# Nanobody mutations at a helix-and-strand site on acylphosphatase

A surface that mixes hydrophobic and charged side chains asks a binder to cover the former without stripping the latter of water or polar partners. The site on this acylphosphatase from Hyphomicrobiales posed that problem across a helix and its neighboring strands. All structures and binding changes described here were predicted by computation, not observed in experiments.

Target sequence: MSVDLFAFHVRITGKVQGVSYRAWTRDEAVQLGLTGWVRNEGDGSVSALIVGTSKSTSAMLERLWDGPSGSKVRAVDPQAIILDRALDGFVIADTV

Starting nanobody (VHH) sequence: EVQLVESGGGLVQPGGSLRLSCAASGVTFSYYAMGWFRQAPGKGREFVATHSNVDGIVRTNYADSVKGRFTISRDNAGNSVYLQMNSLRAEDTAVYYCLFIPTYRIPSGGDGLYWGQGTQVTVSS

A model of the two together, with the target as the first chain:
């Protein structure tokens, strides 16, 4: 079966650090069957890589606006990318 | 209801140029990132280019196969995106689909990705 996979690097801004946003994001991504990662950035934003079907990536892009209690998302900025290696699972990565 | 209308496709010789346009209706300026994918016969949809502008930060990305030849741009006032395609090659032959990615929550049951009907680009001598 040929399944089209999409990969998006997503920049999320707002009150999104120190509010369990990364853990929430990982849990939502796992529910949708996505692979990738999420991390805090030094500028206060959160970045994520999400990889999956059109439907699952679409759903995740919608969910990223919600966040856990205590968060306040100001913007979600997706960029489609070419993934050049396989990813296992969905992980929280260290702040860079 | 979000609707996307592509235009600008056609038949062109290798080395030629085309400019694709995609107009989105049923949306506001603040709701989107937009881009282009393409599908050659018998293949899956392939990423071509994306454009977003969030808080004044403009980001673009291109597939390696089109870098330096294709340029994506967006109408500042409107809900339109353009793909300038230069130095066209036979392998660029495909149906080109506009993609709209809303930056707002979509009611349950919908896709968060909206696709146009496609416009055919054929590069043939």
């Amino acid at each position: 079966m040929s399944v089209d996979l999409f990969a998006f690097h997503v920049r999320i801004t707002g009150k999104v650090q120190g509010v369990s946003y990364r853990a929430w994001t990982r849990d939502e991504a796992v529910q949708l069957g996505l692979t990738g990662w999420v991390r805090n950035e030094g500028d206060g934003s959160v970045s994520a890589l999400i990889v999956g079907t059109s439907k699952s990536t679409s759903a995740m892009l919608e969910r990223l606006w919600d966040g856990p209690s205590g968060s306040k998302v100001r913007a979600v900025d997706p960029q489609a990318i070419i993934l050049d290696r396989a990813l296992d699972g969905f992980v929280i990565a260290d702040t860079v | 209801e979000v609707q996307l209308v592509e235009s600008g496709g056609g038949l062109v010789q290798p080395g030629g140029s085309l400019r694709l346009s995609c107009a989105a209706s049923g949306v506001t300026f603040s709701y989107y990132a937009m881009g282009w994918f393409r599908q050659a016969p018998g293949k899956g949809r392939e990423f071509v280019a994306t454009h977003s502008n969030v808080d004044g930060i403009v980001r673009t990305n291109y597939a390696d196969s089109v870098k330096g030849r294709f340029t994506i741009s967006r109408d500042n006032a409107g809900n339109s995106v353009y793909l300038q395609m230069n130095s066209l090659r036979a392998e660029d032959t495909a149906v080109y689909y506009c993609l709209f990615i809303p930056t707002y929550r979509i009611p349950s049951g919908g896709d968060g990705l909206y696709w146009g009907q496609g416009t055919q680009v054929t590069v043939s001598s």

Residues are numbered sequentially along each chain, not by an antibody scheme. Each mutant was made from, and compared with, the working design, meaning the best design up to that point.

## 1. R105V

R105V was predicted to be a setback. It replaced a long, cationic side chain in the binder's CDR3 loop with a short, branched hydrophobic one. Neither the starting design nor the mutant could be placed reliably on the target, so no contact explained the result.

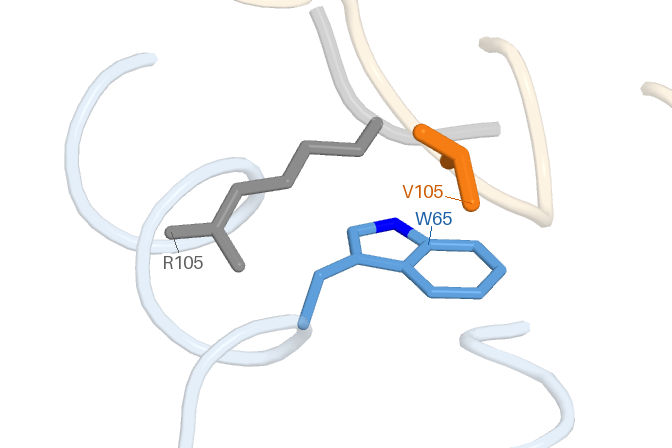
R105V near target Trp65, with the old binder laid onto the new pose, the old side chain gray, the new one orange and target residues blue. Only one of the repeated predictions is pictured each time, with dashes for its possible hydrogen bonds; the text counts only contacts that most of the models share.

## 2. R105Y

With R105Y, the binder was expected to grip the target more loosely than the starting design did. Tyrosine offered more bulk than valine, but the binding geometry remained uncertain. Both replacements removed a positive charge, which may have mattered.

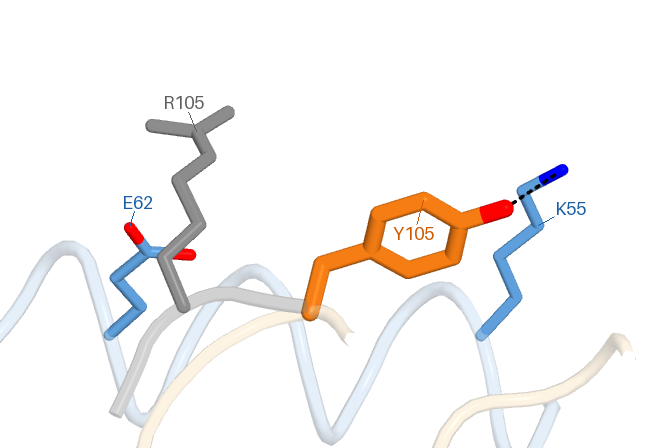
R105Y near target Lys55 and Glu62, with the old binder laid onto the new pose.

## 3. G112V

Predicted affinity increased following G112V. The complex now had a well-defined arrangement, in which Val112 of CDR3 lay against target Ser58, Leu61 and Glu62 and hydrogen-bonded to Ser58 through its backbone. Valine may have helped by covering part of the helix or by restricting a loop that glycine had left flexible. This mutant became the working design.

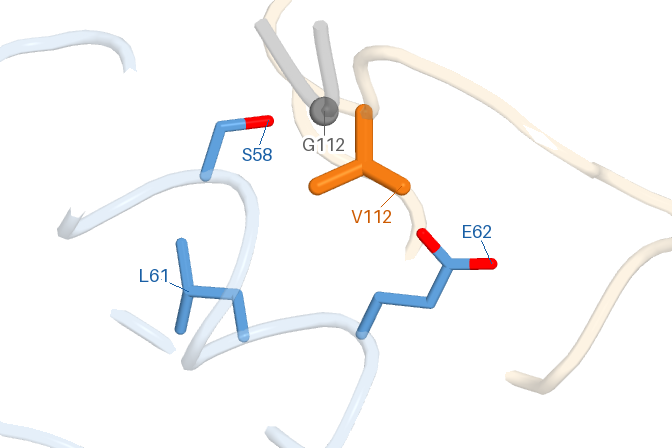
G112V with target Ser58, Leu61 and Glu62.

## 4. S52D

S52D appeared to impair modelled binding severely. Ser52 of CDR2 had hydrogen-bonded to target Asp77, whereas the mutant had no dependable placement. Aspartate probably exchanged that bond for repulsion between two carboxylates.

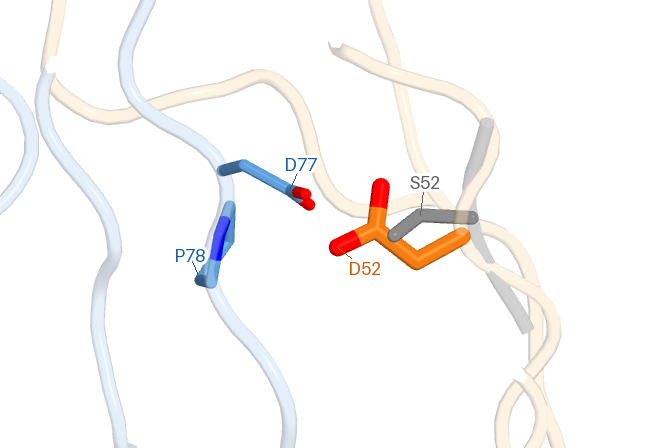
S52D laid onto the earlier pose, with target Asp77 and Pro78.

## 5. I57V, Y104H and R105W

Combining I57V, Y104H and R105W was likely a large setback. Binder Arg105 had rested against target Trp65 and formed a salt bridge with Asp66. Binder Ile57 had only grazed target Arg11, as binder Tyr104 had grazed target Trp65, Arg74 and Ala75. Losing the arginine was a plausible cost, but the mutant's geometry was unresolved and no single mutation could be blamed.

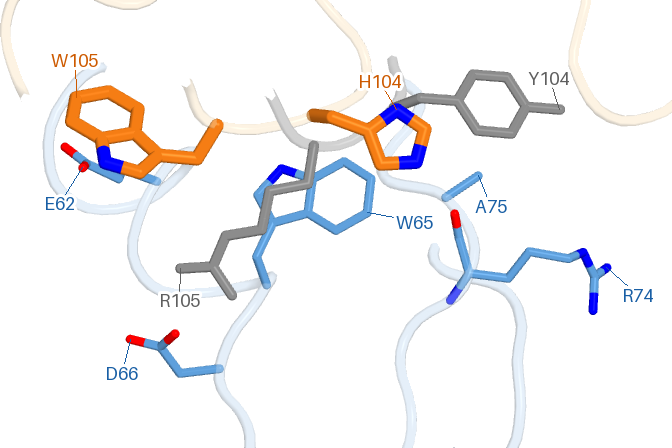
R105W and Y104H laid onto the earlier pose, with target Glu62, Trp65, Asp66, Arg74 and Ala75.

## 6. T103Y

Once T103Y was made, the binder was predicted to hold the target far more loosely. Thr103 of CDR3 had shared a backbone-to-backbone hydrogen bond with target Val76, and the mutant lacked a reliable binding mode. Such bonds require the two chains to approach closely, which a bulky ring may have prevented.

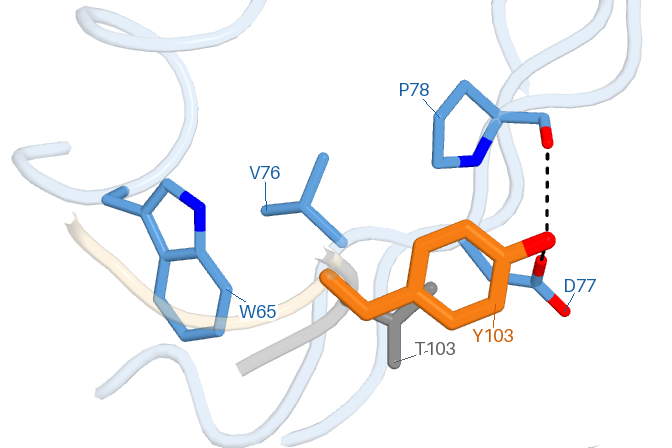
T103Y with target Trp65, Val76, Asp77 and Pro78.

## 7. A33L, L99P and L113F

Computed affinity decreased following A33L, L99P and L113F. Binder Ala33, Leu99 and Leu113 had sat against target Pro78, Phe8 and Ser58, respectively, but their replacements could not be located with confidence. The larger side chains may have crowded the interface, or proline may have distorted the base of CDR3.

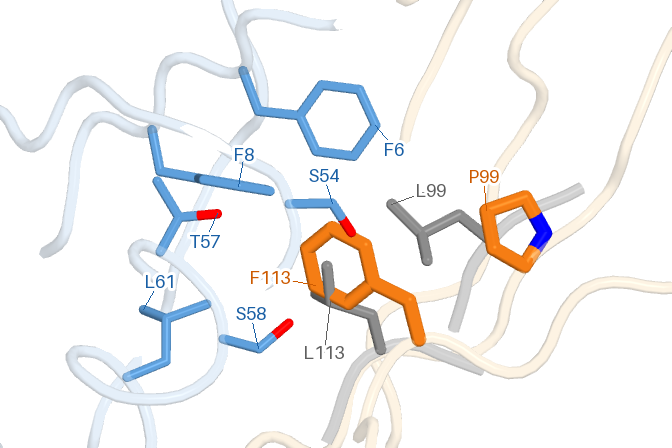
L113F and L99P with target Phe6, Phe8, Ser54, Thr57, Ser58 and Leu61.

## 8. I57G

I57G appeared to weaken predicted binding greatly. Ile57 of CDR2 had made only glancing contact with target Arg11, too little to explain why the mutant lost its defined placement. Glycine may instead have loosened the loop that presented binder Ser52 and Arg59.

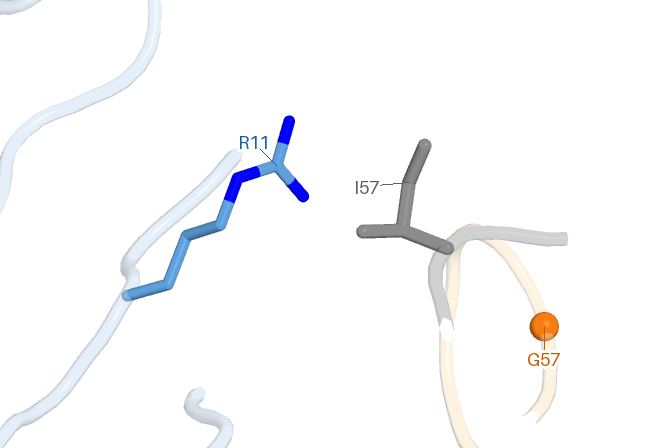
I57G with target Arg11.

## 9. T50V, V54L and L113A

T50V, V54L and L113A together were likely a major setback. In CDR2, Thr50 had contacted target Gln79 and Val54 had contacted target Asp77, while Leu113 of CDR3 had covered target Ser58. The mutations removed a hydroxyl, lengthened one side chain and shortened another. With no trustworthy structure of the new complex, their effects could not be separated.

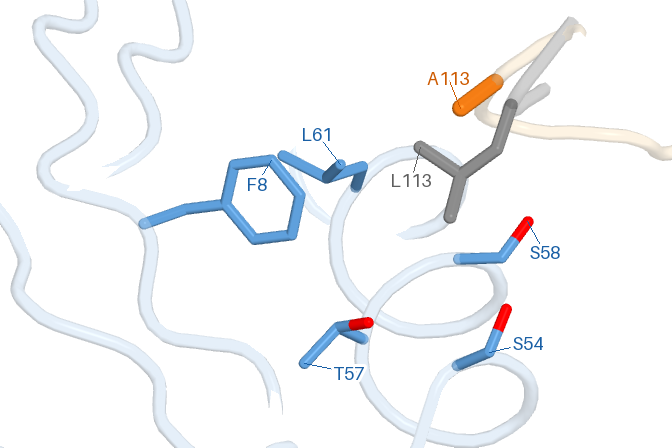
L113A laid onto the earlier pose, with target Phe8, Ser54, Thr57, Ser58 and Leu61.

## 10. S52K

With S52K, the binder's expected grip was much looser than the working design's. Lysine might in principle have paired with target Asp77, the serine's hydrogen-bond partner, yet no clear binding mode emerged. Since both charges fared badly here, the position probably suited a small, neutral hydrogen-bond donor.

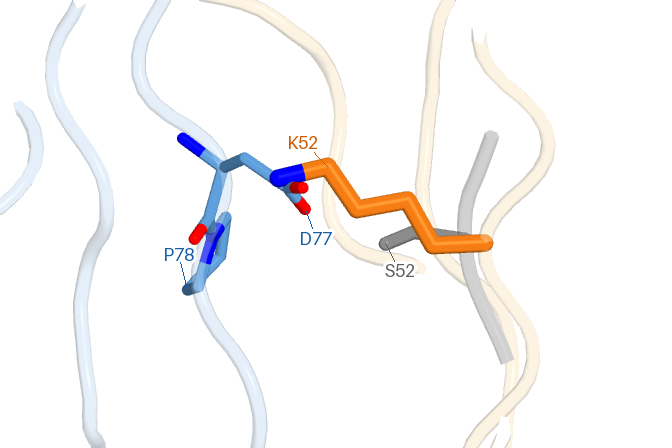
S52K laid onto the earlier pose, with target Asp77 and Pro78.

## 11. R59L

Predicted affinity fell sharply following R59L. Arg59 of CDR2 had formed a salt bridge with target Asp77 and hydrogen bonds with His9 and the Asp77 backbone. It had also lain along target Gln79, bonding to it through its own backbone. Leucine lacks the charge and side-chain donors for that network, which probably explained why the mutant could not be placed reliably.

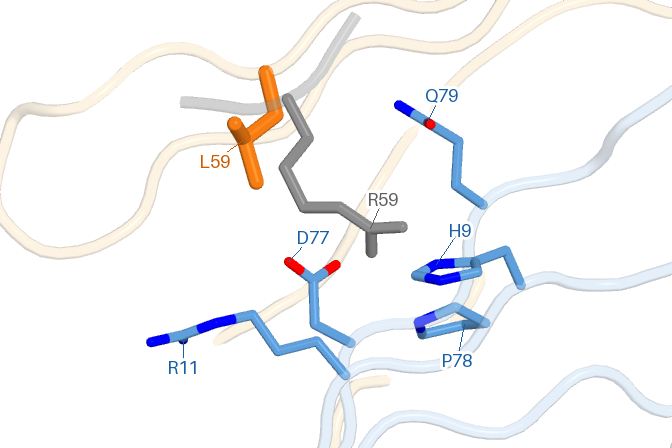
R59L laid onto the earlier pose, with target His9, Arg11, Asp77, Pro78 and Gln79.

## 12. V54F, Y104R and D111S

V54F, Y104R and D111S appeared to impair computed binding. Binder Val54 had leaned on target Asp77, binder Tyr104 had brushed target Arg74 and nearby residues, and binder Asp111 had hydrogen-bonded to target Ser58. The new contacts were uncertain. Crowding at Asp77, repulsion from Arg74 and loss of the hydrogen bond were all possible causes.

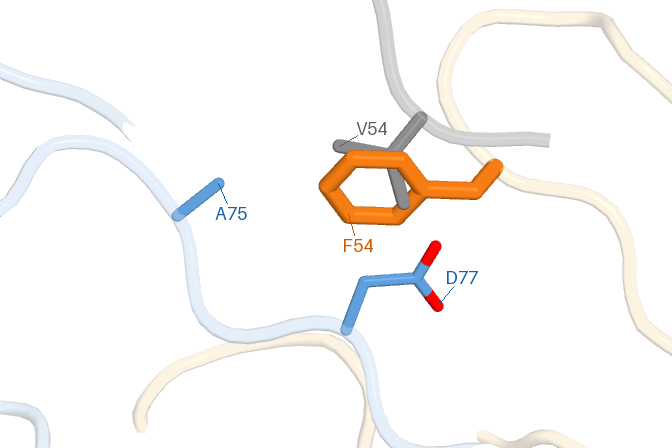
V54F with target Ala75 and Asp77.

## 13. S52D, I57P and R105Y

The combination of S52D, I57P and R105Y was likely a severe setback. It replaced binder side chains that had met target Asp77, Arg11, Trp65 and Asp66, and left the complex poorly defined. S52D alone had been very damaging in the same working design and may have sufficed here.

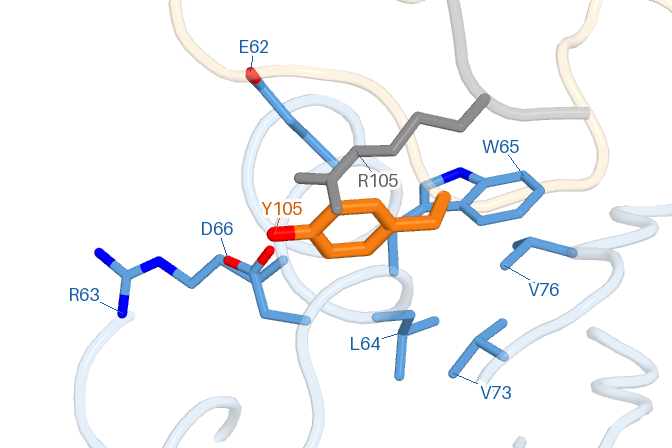
R105Y laid onto the earlier pose, with target residues including Glu62, Trp65 and Asp66.

## 14. S108G

Once S108G was made, the binder was predicted to grip the target far more tightly. Ser108 of CDR3 had only skimmed target Glu62, and glycine made no persistent contact, but the interface shifted elsewhere. In the binder's framework, Phe37 left target Ala80 for Phe8, and the Gly42 backbone gained a hydrogen bond to target Ser2. Binder Asp111 traded its hydrogen bond to target Ser58 for contact with Trp65, and binder Arg105 lost its salt bridge to target Asp66.

Glycine may have allowed a loop conformation that seated the whole binder better. The working design now carried G112V and S108G.

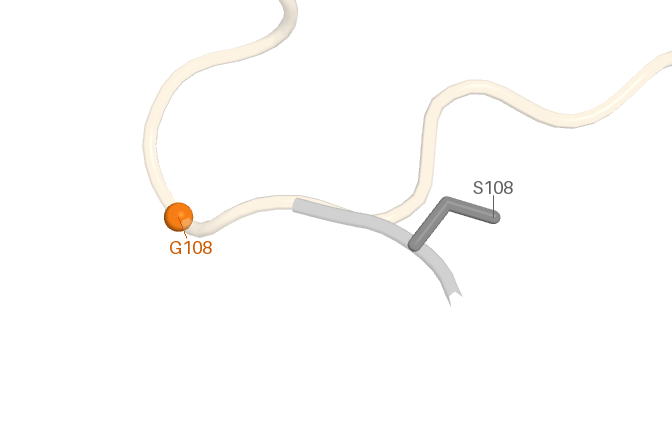
S108G, with the old binder laid onto the new pose and no target residue close enough to draw.

## 15. F29S

Modelled affinity dropped steeply following F29S. Neither residue at this CDR1 position had lasting contact with the target. Nevertheless, binder Ala33 lost contact with target Pro78, and binder Arg59 no longer lay snugly against target Asp77. Binder Phe37 returned from target Phe8 to Ala80, while binder Arg105 and Val112 regained their bonds to target Asp66 and Ser58. Phe29 may have supported the loops from within the nanobody.

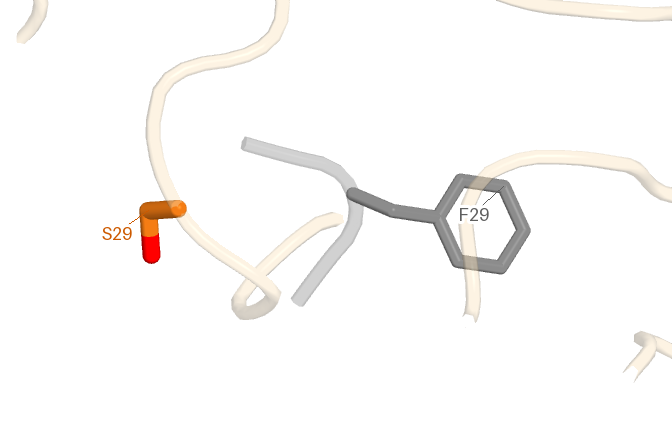
F29S, with the old binder laid onto the new pose and no target residue within drawing range.

## 16. V112W

V112W appeared to harm predicted binding greatly. Binder Val112 had rested on target Glu62, and tryptophan kept that contact, added a hydrogen bond to it and reached target Trp65. Elsewhere, binder Phe37 slid from target Phe8 to Ala80, binder Gly42 and Arg59 lost contacts, and the Arg105 salt bridge returned. The large ring apparently gained its local contacts at the expense of the overall fit.

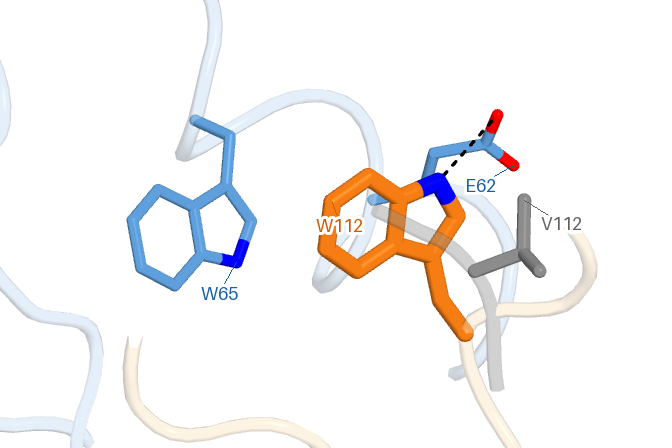
V112W with target Glu62 and Trp65.

## 17. T28D

T28D was likely a large setback. Neither threonine nor aspartate at this CDR1 position engaged the target steadily, so the cause was unclear. Binder Phe37, Gly42 and Arg45 lost their contacts with target Phe8, Ser2 and Phe6, respectively. As in the previous two mutants, Phe37 moved to target Ala80 and binder Arg105 paired with target Asp66, suggesting that these contacts marked a less favorable seating.

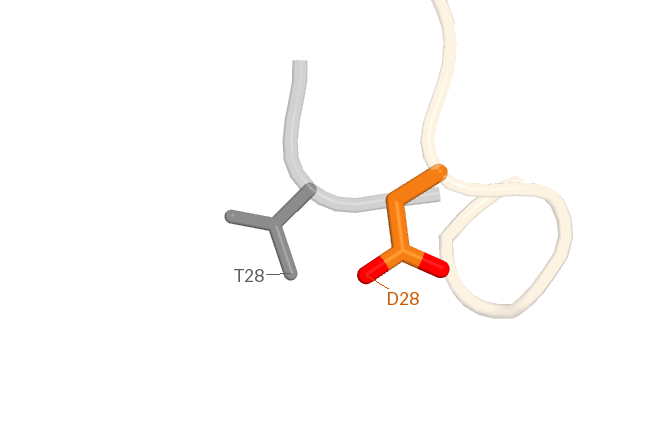
T28D, with no target residue close enough to draw.

## 18. H51Y, Y104F and R105G

With H51Y, Y104F and R105G, the binder was expected to hold the target much more weakly. Binder His51 had scarcely reached target Gln79, and binder Tyr104 had covered target Ala75. Binder Arg105 had lain against target Trp65 and hydrogen-bonded to its backbone. Glycine could not replace that side chain, but the mutant's placement was uncertain and the other mutations may have contributed.

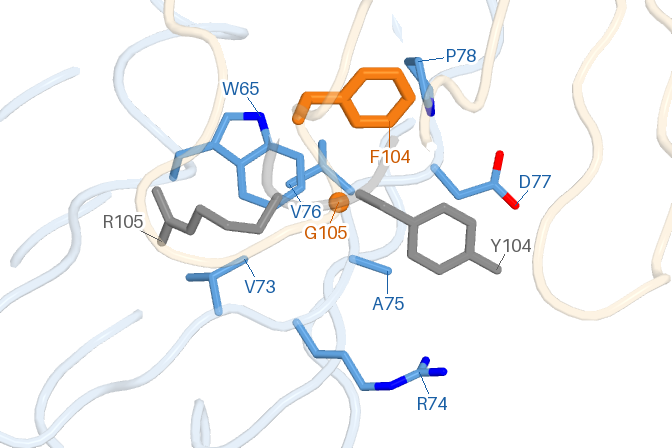
Y104F and R105G laid onto the earlier pose, with target Trp65 and Val73 through Pro78.

## 19. T28D, M34P and V112S

Predicted affinity increased following T28D, M34P and V112S. The two CDR1 positions made no consistent target contact before or after, and binder Ser112 met target Glu62 more lightly than valine had. Binder Pro102 gained contact with target Trp65, as did binder Thr103 with target Pro78, although binder Asp111 came near the like-charged target Asp66.

Because T28D alone had been very harmful, M34P, V112S or both presumably offset or altered its effect, perhaps by repositioning the loops. No single mutation could be credited, and all three were kept.

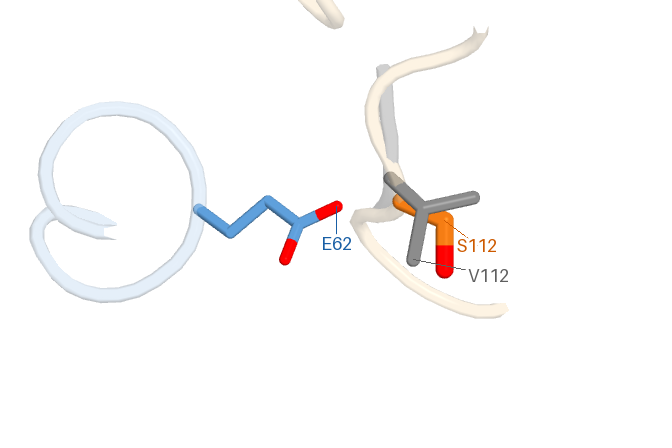
V112S with target Glu62.

## The final design

The best design carried T28D, M34P, S108G and G112S relative to the start, and was predicted to bind far better than the starting nanobody, with a confidently modelled interface.

Final sequence: EVQLVESGGGLVQPGGSLRLSCAASGVDFSYYAPGWFRQAPGKGREFVATHSNVDGIVRTNYADSVKGRFTISRDNAGNSVYLQMNSLRAEDTAVYYCLFIPTYRIPGGGDSLYWGQGTQVTVSS

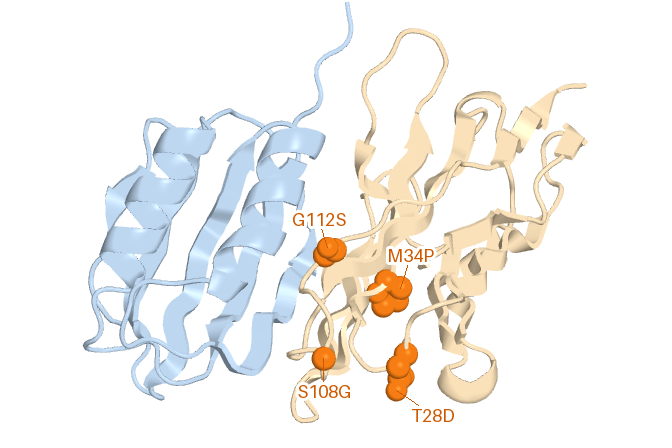
The final complex, with the target pale blue, the binder pale orange and side chains that differ from the start shown as orange spheres.

## What this target wants from a binder

Along the target's strands, the predictions favored precise polar partners. Target Asp77 was best served by a small hydroxyl side chain at binder position 52 and an arginine at 59, which also reached target His9 and Gln79. A compact threonine at binder position 103 accommodated backbone pairing with target Val76. Binder Asp55 formed a salt bridge with target Arg74, though it was never varied.

On the nonpolar surface, the favored design used hydrophobic side chains. Binder Phe37 and Trp115 covered the target's Phe6 and Phe8 patch, binder Phe47 met target Ala80 through Ile82, and binder Ile101 spanned target Phe8, Leu61 and Pro78. These roles rested on modelled contacts alone. At the helix, the predictions favored leucine at binder position 113, against target Ser58, Leu61 and Glu62, and arginine at 105, lying on target Trp65 and bonding to the backbones of Trp65 and Val73. They also favored glycine at binder position 108 and a small side chain, valine or serine, at 112.

The predictions disfavored either charge at binder position 52, large rings at 103 or 112, replacement of Arg59 or Arg105, and stripping the bulk from Phe29 or Ile57, even though those two made little or no target contact. An added hydrogen bond or salt bridge did not guarantee a better design, and the mutants that regained the bridge to target Asp66 while drawing binder Phe37 away from target Phe8 were all predicted to bind much more weakly.